The target is a putative 3-methyladenine DNA glycosylase from Verrucomicrobiota; the sequence shown may be one domain of it.

Target sequence: MRISSKFFEKGPVAAAKALVGKRMICGECSGIVVETEAYAAENDKAAHTFTKPSAKDFISNHKAGTAYIYLNYGMYWLANVLVKGNEGNGFILIRAIRPDKGIALMMERRGKKKIGDLCSGPGKLTIAFNIGGEDHGKSFTRNPKKFWFEETKEVTTVTSDKRIGISRSKNLLWRFLEKDSKFVSKKKGR

Starting binder sequence: MSLKRPLRLPSPDGEVITLPEVPAEVLAIYREFGFDVGEDADGSDRIMDDAENRRLYEAVKRLIQ

Co-folded model of the target and the binder:
């Protein structure tokens, strides 16, 4: 069952947590989201990228479920999902995926031979799924052409931890992980 | 030791260094600044403010000229 825009219309924290265990599909490739991070558009000192004027314009001009994709320090594409809802606006960073289809293609794109090396990081998974700057502003939910999310029948136990690579608001447990997954970018407590 | 992917490193002033591949020497500069870069990096590295961006940009620019 395809995930609709309503999924992203509550708040970034709730949506980031709920997205763990959902399947992302992009062409021939798919996998289970095993790690996410939430960033709030308001009162989140760690959300520097998402509080810039260009991000504020993006929030104003786009609906929930739209891809916000940016090039981190000139080198790595990071894929985010816009959240707009009654609990606030923000973004979900997709941090890691457990691959399930299109693995040979992902290996070719990544230049790697081990499944665990394909999508165990936000800059890794965008290479594996061939997501880049040209996909910025595309919808995951409204008549999606390239990528979308689907519900699964799997029972997912989700844990939380601190966000990675931030200098402010370090106490917030806004990184969500599938419990005991070997496919996350950084294990809980590490 | 190079990274076979494009670099597009903007300065805070809007100038952009563009390279078709990232030379090993540029990766070394990034690592000196504390960035985890290369084939095995996950790309989730730290936030870079404008002052650090300018320092990194100038270091890379000096190297490739």
């Amino acid at each position: 069952m395809r995930i609709s825009s309503k999924f992203f219309e509550k708040g970034p924290v709730a949506a980031a947590k709920a997205l763990v265990g959902k399947r992302m599909i992009c062409g021939e490739c798919s996998g289970i989201v095993v790690e996410t991070e939430a960033y709030a558009a308001e009162n989140d000192k760690a959300a520097h990228t998402f509080t810039k004027p260009s991000a504020k314009d993006f929030i104003s001009n786009h609906k929930a479920g739209t891809a916000y994709i940016y090039l981190n320090y000139g080198m790595y594409w990071l894929a985010n999902v816009l959240v707009k809802g009654n609990e606030g606006n923000g973004f979900i960073l997709i941090r890691a995926i457990r691959p399930d289809k299109g693995i040979a293609l992902m290996m070719e794109r990544r230049g790697k031979k081990k499944i665990g090396d394909l999508c165990s990081g936000p800059g890794k998974l965008t290479i594996a799924f061939n997501i880049g700057g040209e996909d910025h502003g595309k919808s995951f939910t409204r008549n999606p052409k390239k990528f979308w999310f689907e519900e699964t029948k799997e029972v997912t136990t989700v844990t939380s931890d601190k966000r990675i690579g931030i200098s402010r608001s370090k106490n917030l447990l806004w990184r969500f992980l599938e419990k005991d997954s070997k496919f996350v970018s950084k294990k809980k407590g590490r | 030791m190079s990274l076979k992917r494009p670099l597009r490193l903007p300065s805070p002033d809007g100038e952009v260094i563009t390279l078709p591949e990232v030379p090993a020497e540029v990766l070394a500069i990034y690592r000196e600044f504390g960035f985890d870069v290369g084939e095995d990096a996950d790309g989730s590295d730290r936030i870079m403010d404008d002052a650090e961006n300018r320092r990194l940009y100038e270091a890379v620019k000096r190297l490739i000229q």

The structures are computed models, and every effect on binding reported here comes from a computed interface score, not from an experiment.

### Aspartate 45 to glutamate

What happens when Asp45, in a binder loop, gives way to glutamate, which keeps the negative charge but is one carbon longer? The design ranks about level with the parent sequence, so the replacement is not carried forward. Asp45 sits only at the edge of the target's Asn72 and Gly165. Glu45 hydrogen-bonds to the target's Tyr70 and rests against it, while the binder's Leu3 gains contact with the target's Tyr76. The contacts don't show why these additions bring no predicted gain.

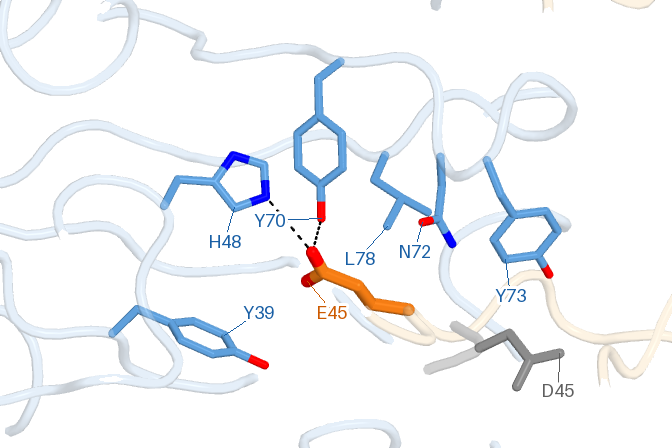
Aspartate 45 to glutamate, with the old side chain in gray, the new one in orange and target residues including Tyr70, Asn72 and Leu78 in blue. Throughout, dashed lines are the polar contacts of just the one model drawn; the text counts only contacts that most of the models share.

### Arginine 5 to isoleucine

Can a loop position near the start of the binder exchange a long, charged side chain for a compact, greasy one? With arginine 5 to isoleucine, the design is predicted to bind better, and it becomes the new parent sequence. Arg5 hydrogen-bonds to the backbone of the target's Met75 and lies against Met75, Tyr76 and Ile127. Ile5 gives up that bond but stays against Met75 and Tyr76. Elsewhere, Leu7 loses its contact with Gly74, and Asp36 its backbone hydrogen bond to Tyr73. A likely reason for the gain is that an uncharged side chain suits these largely nonpolar neighbors better.

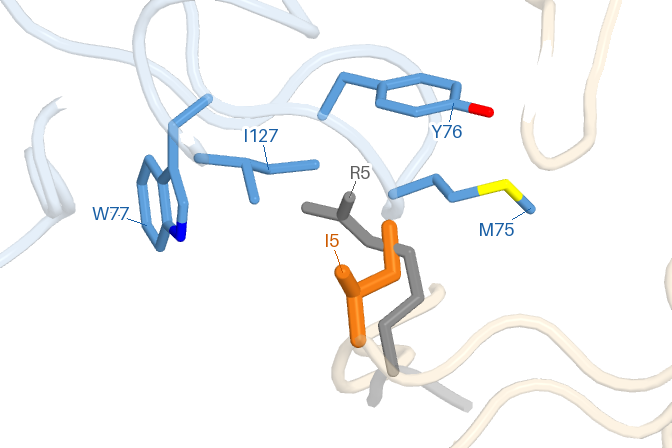
Arginine 5 to isoleucine, beside the target's Met75, Tyr76, Trp77 and Ile127.

### Serine 44 to alanine

Does the binder need the hydroxyl group of Ser44, in the loop after its first helix? Serine 44 to alanine ranks about the same, and the parent sequence stays in place. Ser44 hydrogen-bonds to the target's Arg95, and its backbone bonds to Asn72. Ala44 makes neither bond, but nestles against the target's Leu78 and Pro122. Nearby, Asp45 trades a hydrogen bond to Tyr70 for a backbone one to Tyr73, and Leu7 rather than Leu3 now meets Met75. The new nonpolar contacts may roughly offset the lost polar ones.

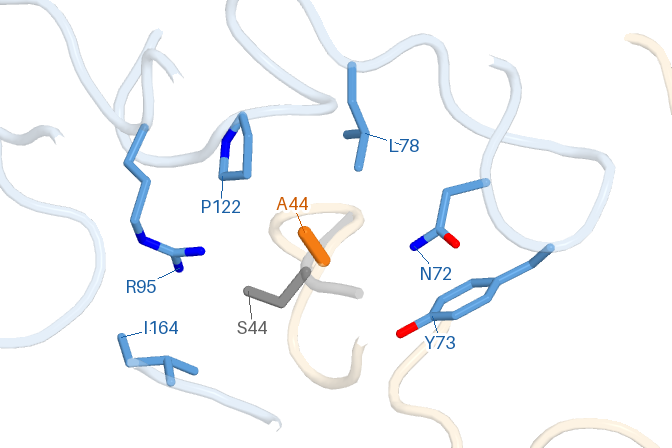
Serine 44 to alanine, near the target's Asn72, Leu78, Arg95 and Pro122.

### Isoleucine 64 to valine

What does trimming one carbon from Ile64, in the binder's second helix, do? The design ranks level with its parent, which is kept. Neither side chain has a lasting contact with the target, so a small nonpolar change here probably has little way to affect the interface.

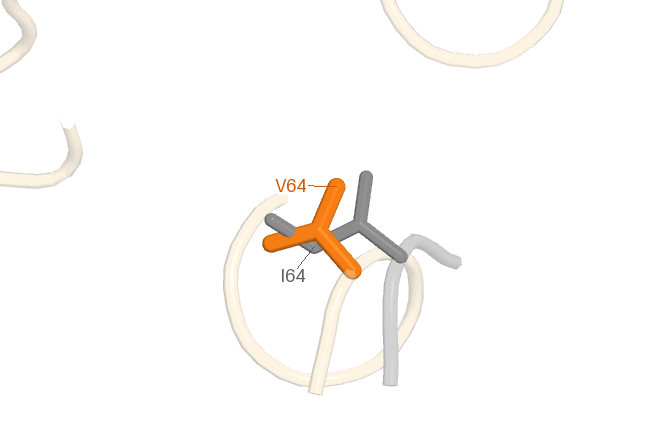
Isoleucine 64 to valine, with no target residue close enough to be drawn.

### Glutamate 15 to arginine

What if the charge is reversed at Glu15, in the binder's second strand? Even this larger change leaves the predicted ranking about where it was, and the parent sequence is unchanged. Neither Glu15 nor Arg15 settles against the target. With no close partner, the sign of the charge probably matters little to the interface.

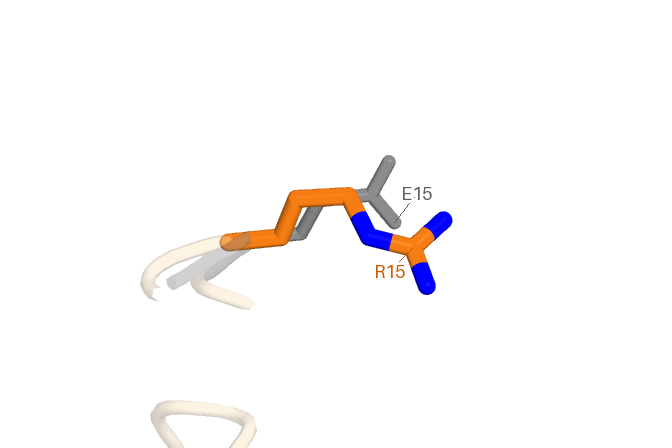
Glutamate 15 to arginine, with no target residue close enough to be drawn.

### Tyrosine 30 to tryptophan

Tyr30 lies in the binder's first helix. Can a larger aromatic residue take its place? Tyrosine 30 to tryptophan is predicted to bind worse, so tyrosine remains. The listed contacts hardly change: both side chains hydrogen-bond to the backbone of the target's Tyr73 and lie against Tyr73 and Met75. Around them, Leu7 gains Gly74, Val37 gains Tyr76 and Arg46 gains a backbone hydrogen bond to Tyr73, while Leu3 loses Met75. These contacts don't account for the drop; tryptophan's extra bulk may simply fit less well.

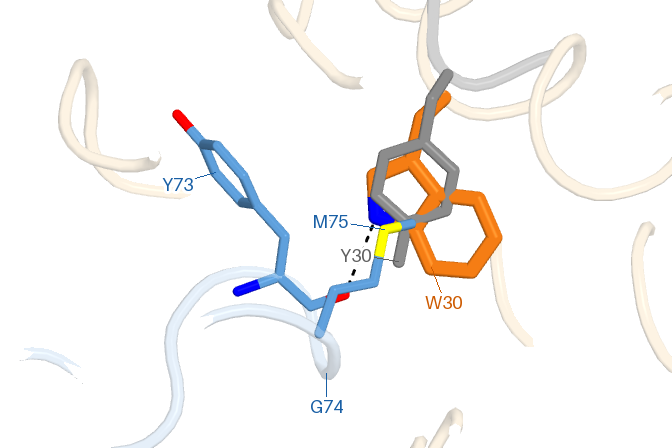
Tyrosine 30 to tryptophan, beside the target's Tyr73, Gly74 and Met75.

### Tyrosine 30 to lysine

And if the same position loses its aromatic ring altogether and gains a positive charge? Tyrosine 30 to lysine ranks far lower, and the parent sequence keeps its tyrosine. Tyr30 offers both a hydrogen bond to the Tyr73 backbone and a broad surface against Tyr73 and Met75. The model cannot place Lys30 reliably, so its contacts are unknown. Losing the ring that lay against these two target residues is a plausible cause.

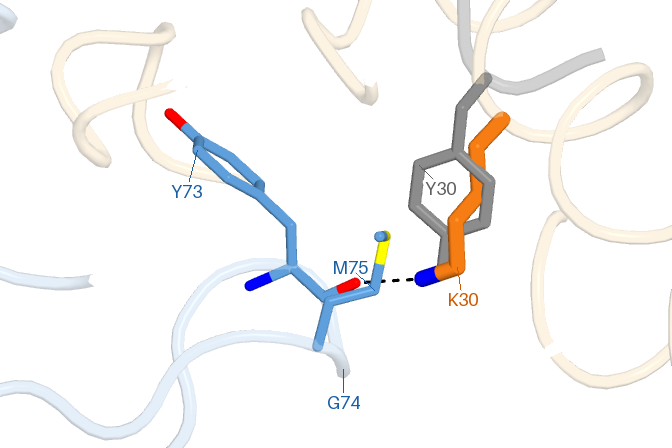
Tyrosine 30 to lysine, near the target's Tyr73, Gly74 and Met75.

### Leucine 7 to isoleucine

Leu7 is in the binder's first strand. Does it matter if the same number of carbons is arranged in a different shape? By prediction it matters a great deal: leucine 7 to isoleucine ranks far lower and is set aside. Yet both side chains only graze the target's Gly74 and Met75. The recorded losses lie elsewhere, in the Ser44 backbone hydrogen bond to Asn72 and the Asp45 hydrogen bond to Tyr70. The contacts don't explain why so modest a change at position 7 should be so costly.

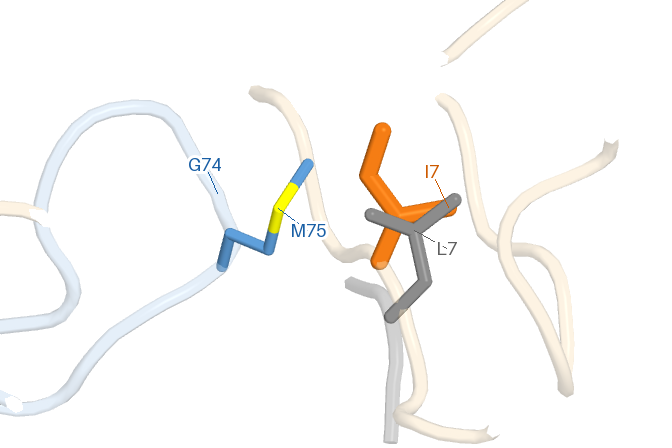
Leucine 7 to isoleucine, near the target's Gly74 and Met75.

### Alanine 41 to leucine

Is there room for a larger nonpolar side chain at Ala41, in the loop that follows the first helix? Alanine 41 to leucine is predicted to bind far worse, and the parent sequence stands. Ala41 lies at the margin of the target's Tyr76 and Lys124; Leu41 is marginal too, and only near Tyr76. The surroundings shift: Leu3 loses Met75, Gly38 its backbone hydrogen bond to Tyr76, and Asp42 its salt bridge with Arg95. Asp45 picks up a salt bridge with Arg95, Glu39 a backbone hydrogen bond to Lys112, and Ser44 a contact with Tyr73. The added bulk may disturb the loop more than it helps.

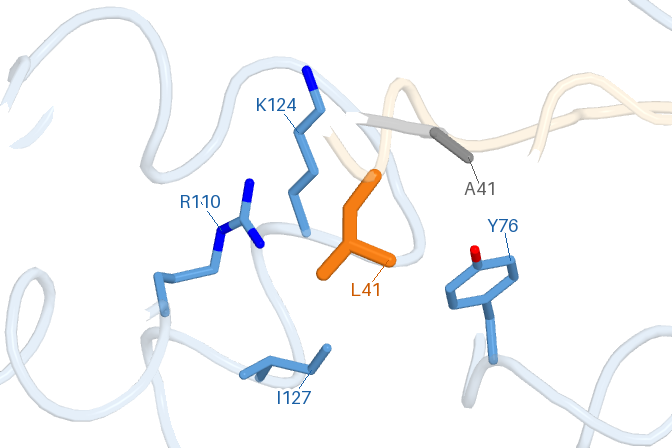
Alanine 41 to leucine, near the target's Tyr76, Arg110, Lys124 and Ile127.

### Valine 37 to isoleucine

What does one extra carbon do at Val37, another loop position? This design ranks lower than its parent, and valine is retained. Both side chains rest against the target's Tyr73 and Met75, so the direct contacts look alike. Leu7 gains Gly74 and Met75, but Leu3 loses Met75, and Gly38 loses its backbone hydrogen bond to Tyr76. A tight fit around position 37 would be consistent with this result, though the contacts don't prove it.

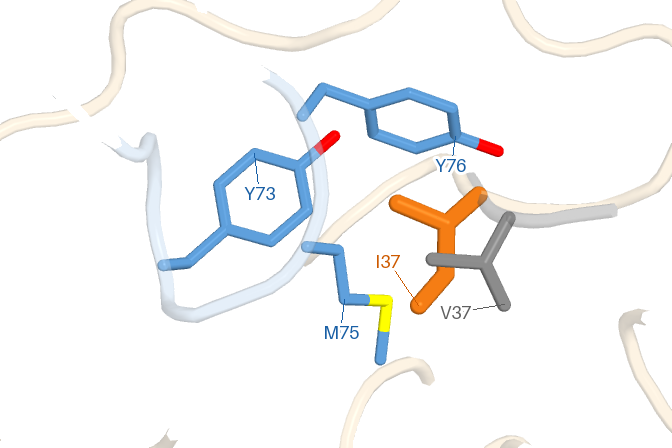
Valine 37 to isoleucine, beside the target's Tyr73, Met75 and Tyr76.

### Valine 22 to phenylalanine

Val22 is in the loop leading into the first helix. Would a large aromatic ring serve there? Valine 22 to phenylalanine ranks far lower, leaving the parent sequence as it was. Val22 lies against the target's Met75, whereas Phe22 has no dependable position in the model. Phenylalanine is much larger than valine, so crowding is a reasonable suspicion.

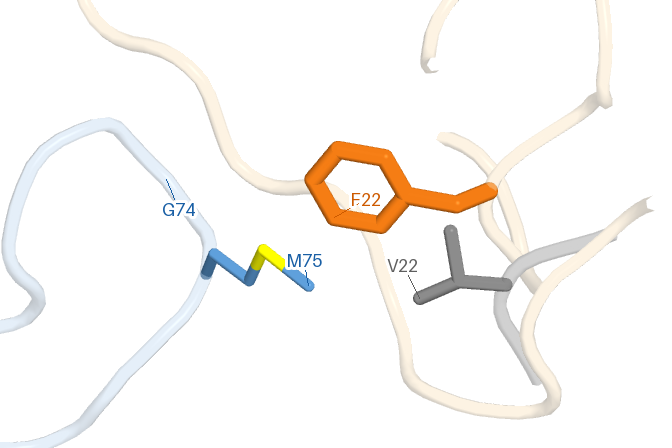
Valine 22 to phenylalanine, near the target's Gly74 and Met75.

### Leucine 27 to tryptophan

Can Leu27, in the first helix, be swapped for the bulkiest nonpolar side chain? The design is predicted to bind far worse, and leucine stays. Both Leu27 and Trp27 touch the target's Met75, so that contact alone doesn't decide the matter. Leu3 moves from Met75 to Ile127, while Leu7 gains Met75. Tryptophan's size may force this rearrangement.

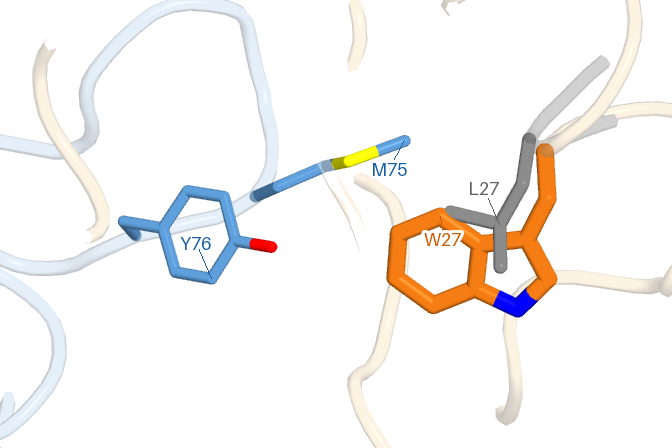
Leucine 27 to tryptophan, beside the target's Met75 and Tyr76.

### Valine 22 to asparagine

Back at position 22, what if size stays similar but the side chain turns polar? Valine 22 to asparagine also ranks far lower, and the parent sequence is kept. Val22's contact with the target's Met75 is nonpolar; Asn22, like phenylalanine before it, cannot be placed with confidence. Here polarity, rather than bulk, is the likelier problem.

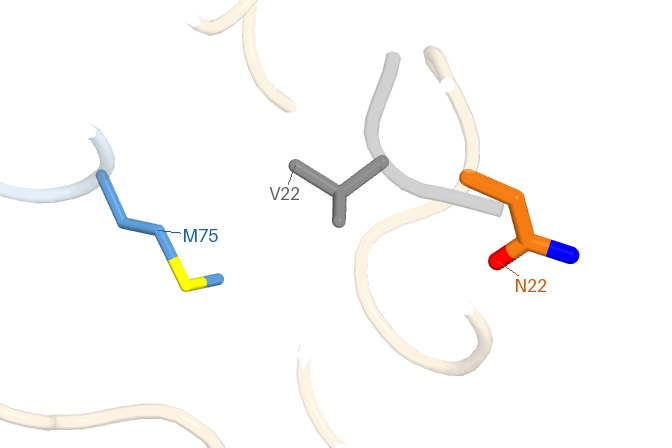
Valine 22 to asparagine, near the target's Met75.

### Isoleucine 47 to glutamate

Ile47 sits in the loop before the second helix. What happens if this nonpolar residue becomes an acid? Isoleucine 47 to glutamate is predicted to bind better, and it joins isoleucine 5 in the new parent sequence. Ile47 only skirts the target's His48 and Ser167. Glu47 hydrogen-bonds to Ser167, including its backbone, and lies against Ile166 and Ser167. Asp42 loses its salt bridge with Arg95 in the process. A polar side chain probably suits this spot because it can pair with the serine.

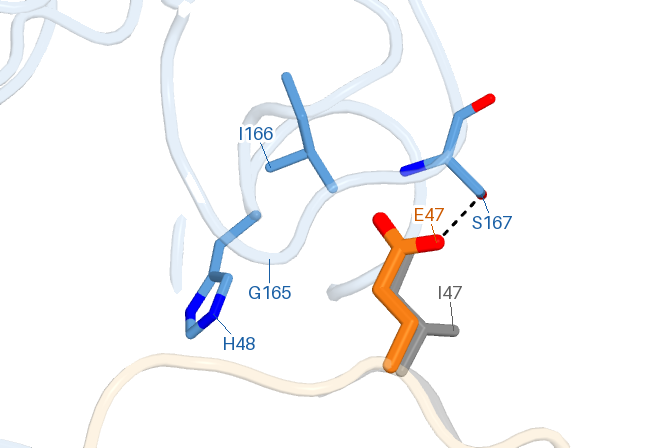
Isoleucine 47 to glutamate, near the target's His48, Gly165, Ile166 and Ser167.

### Tyrosine 57 to phenylalanine

Does removing the hydroxyl group from Tyr57, in the second helix, have any effect? The ranking is essentially unchanged, and tyrosine is kept. Neither version has a stable contact with the target, so the hydroxyl probably plays no direct part in binding.

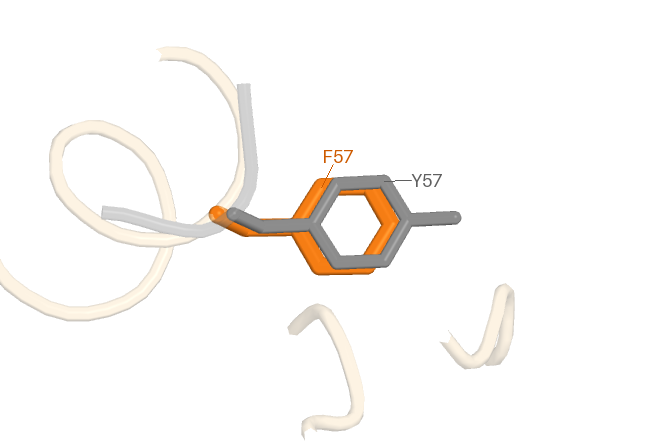
Tyrosine 57 to phenylalanine, with no target residue close enough to be drawn.

### Proline 6 to methionine

Can the rigid Pro6, in the loop before the first strand, be exchanged for flexible methionine? The design ranks about equal to its parent, which remains unaltered. Both side chains stay at the fringe of the target's Gly74 and Met75. Arg46 and Met48 of the binder gain contact with Tyr73, without a predicted benefit. Position 6 itself probably contributes little directly.

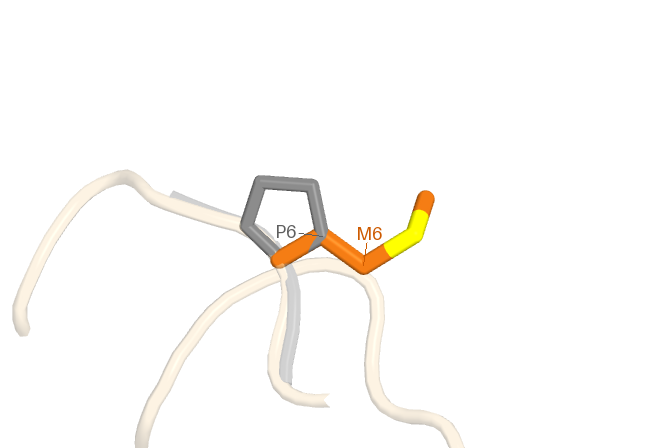
Proline 6 to methionine, with no target residue close enough to be drawn.

### Glutamate 47 to aspartate

Would a shorter acid do as well at position 47? Glutamate 47 to aspartate ranks about the same, so glutamate stays in the parent sequence. Asp47 keeps the hydrogen bonds to the target's Ser167 and the contact with Ile166, and adds a backbone-to-backbone hydrogen bond with Gly165. Asp42 also reaches Gly121, and Met48 reaches Tyr73. The acid group common to both residues may matter more than its length.

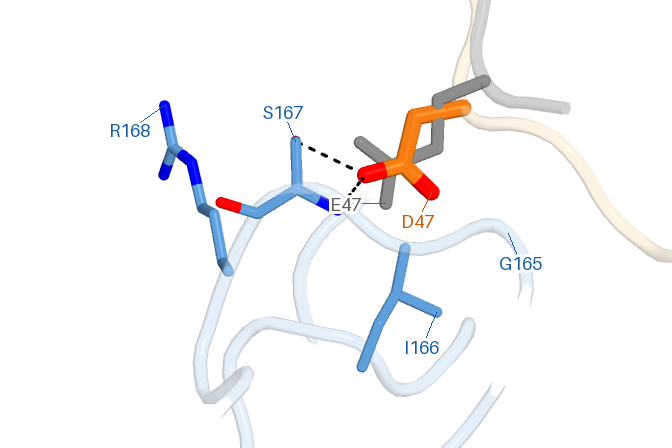
Glutamate 47 to aspartate, near the target's Gly165, Ile166, Ser167 and Arg168.

### Aspartate 42 to leucine

Finally, what if Asp42, in the loop after the first helix, loses its charge and becomes leucine? The design is predicted to bind far worse, and the parent sequence stands. Asp42 touches the target's Pro122 and shares a backbone-to-backbone hydrogen bond with Gly123. Leu42 instead lies against Ser185 and Lys186. Gly43 loses its backbone hydrogen bond to Asn72, Ser44 its bond to Arg95, and Glu47 its contact with Ile166. Gains by Asp36, Glu39 and Ser44 don't make up for this in the prediction. Leucine may favor a different loop placement.

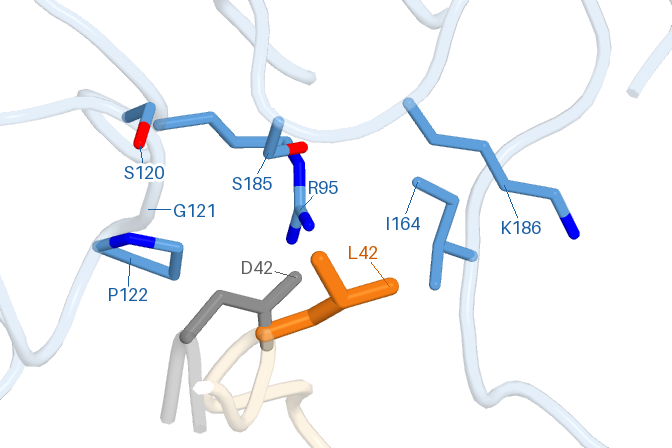
Aspartate 42 to leucine, near the target's Arg95, Pro122, Gly123, Ser185 and Lys186.

### What this target wants from a binder

The best design carries two replacements, arginine 5 to isoleucine and isoleucine 47 to glutamate, and ranks far higher than the starting sequence.

Final binder sequence: MSLKIPLRLPSPDGEVITLPEVPAEVLAIYREFGFDVGEDADGSDREMDDAENRRLYEAVKRLIQ

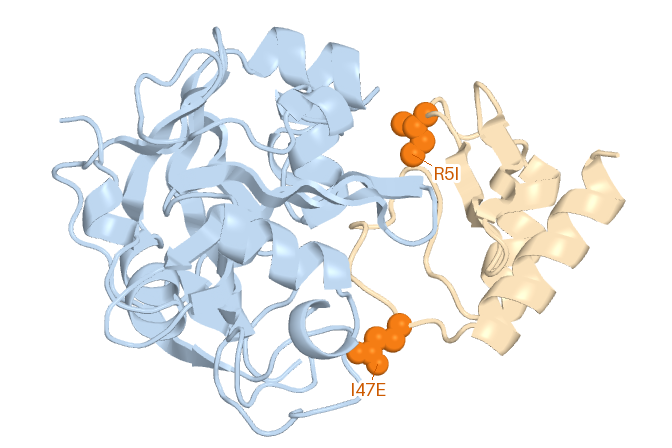
The whole final complex, with the target in pale blue, the binder in pale orange and the side chains at positions 5 and 47 as orange spheres.

The predictions favor a snug, nonpolar surface around the target's Met75 and Tyr76. Isoleucine serves better than arginine at position 5. Valine suits positions 22 and 37, and leucine suits position 27; the larger side chains tried at these three all rank lower, as does polar asparagine at 22. Position 30 favors tyrosine: tryptophan costs something and lysine far more. Leucine is also favored at position 7, although the contacts don't say why.

In the loop facing Asn72, Arg95 and Pro122, the predictions favor a small residue at 41 and aspartate at 42, and advise against leucine at either. Position 44 accepts serine or alanine, and position 45 either acid. Near Ser167, an acid at position 47 is favored over isoleucine, with glutamate and aspartate about equal.

Positions 15, 57 and 64 lie away from the target, and the single replacement tried at each has little predicted effect, so they are poor places to seek stronger binding. Position 6 also tolerates its one replacement. The broader caution is against adding bulk where the fit already looks close, and against counting contacts as proof: several designs keep or gain them and still rank no higher.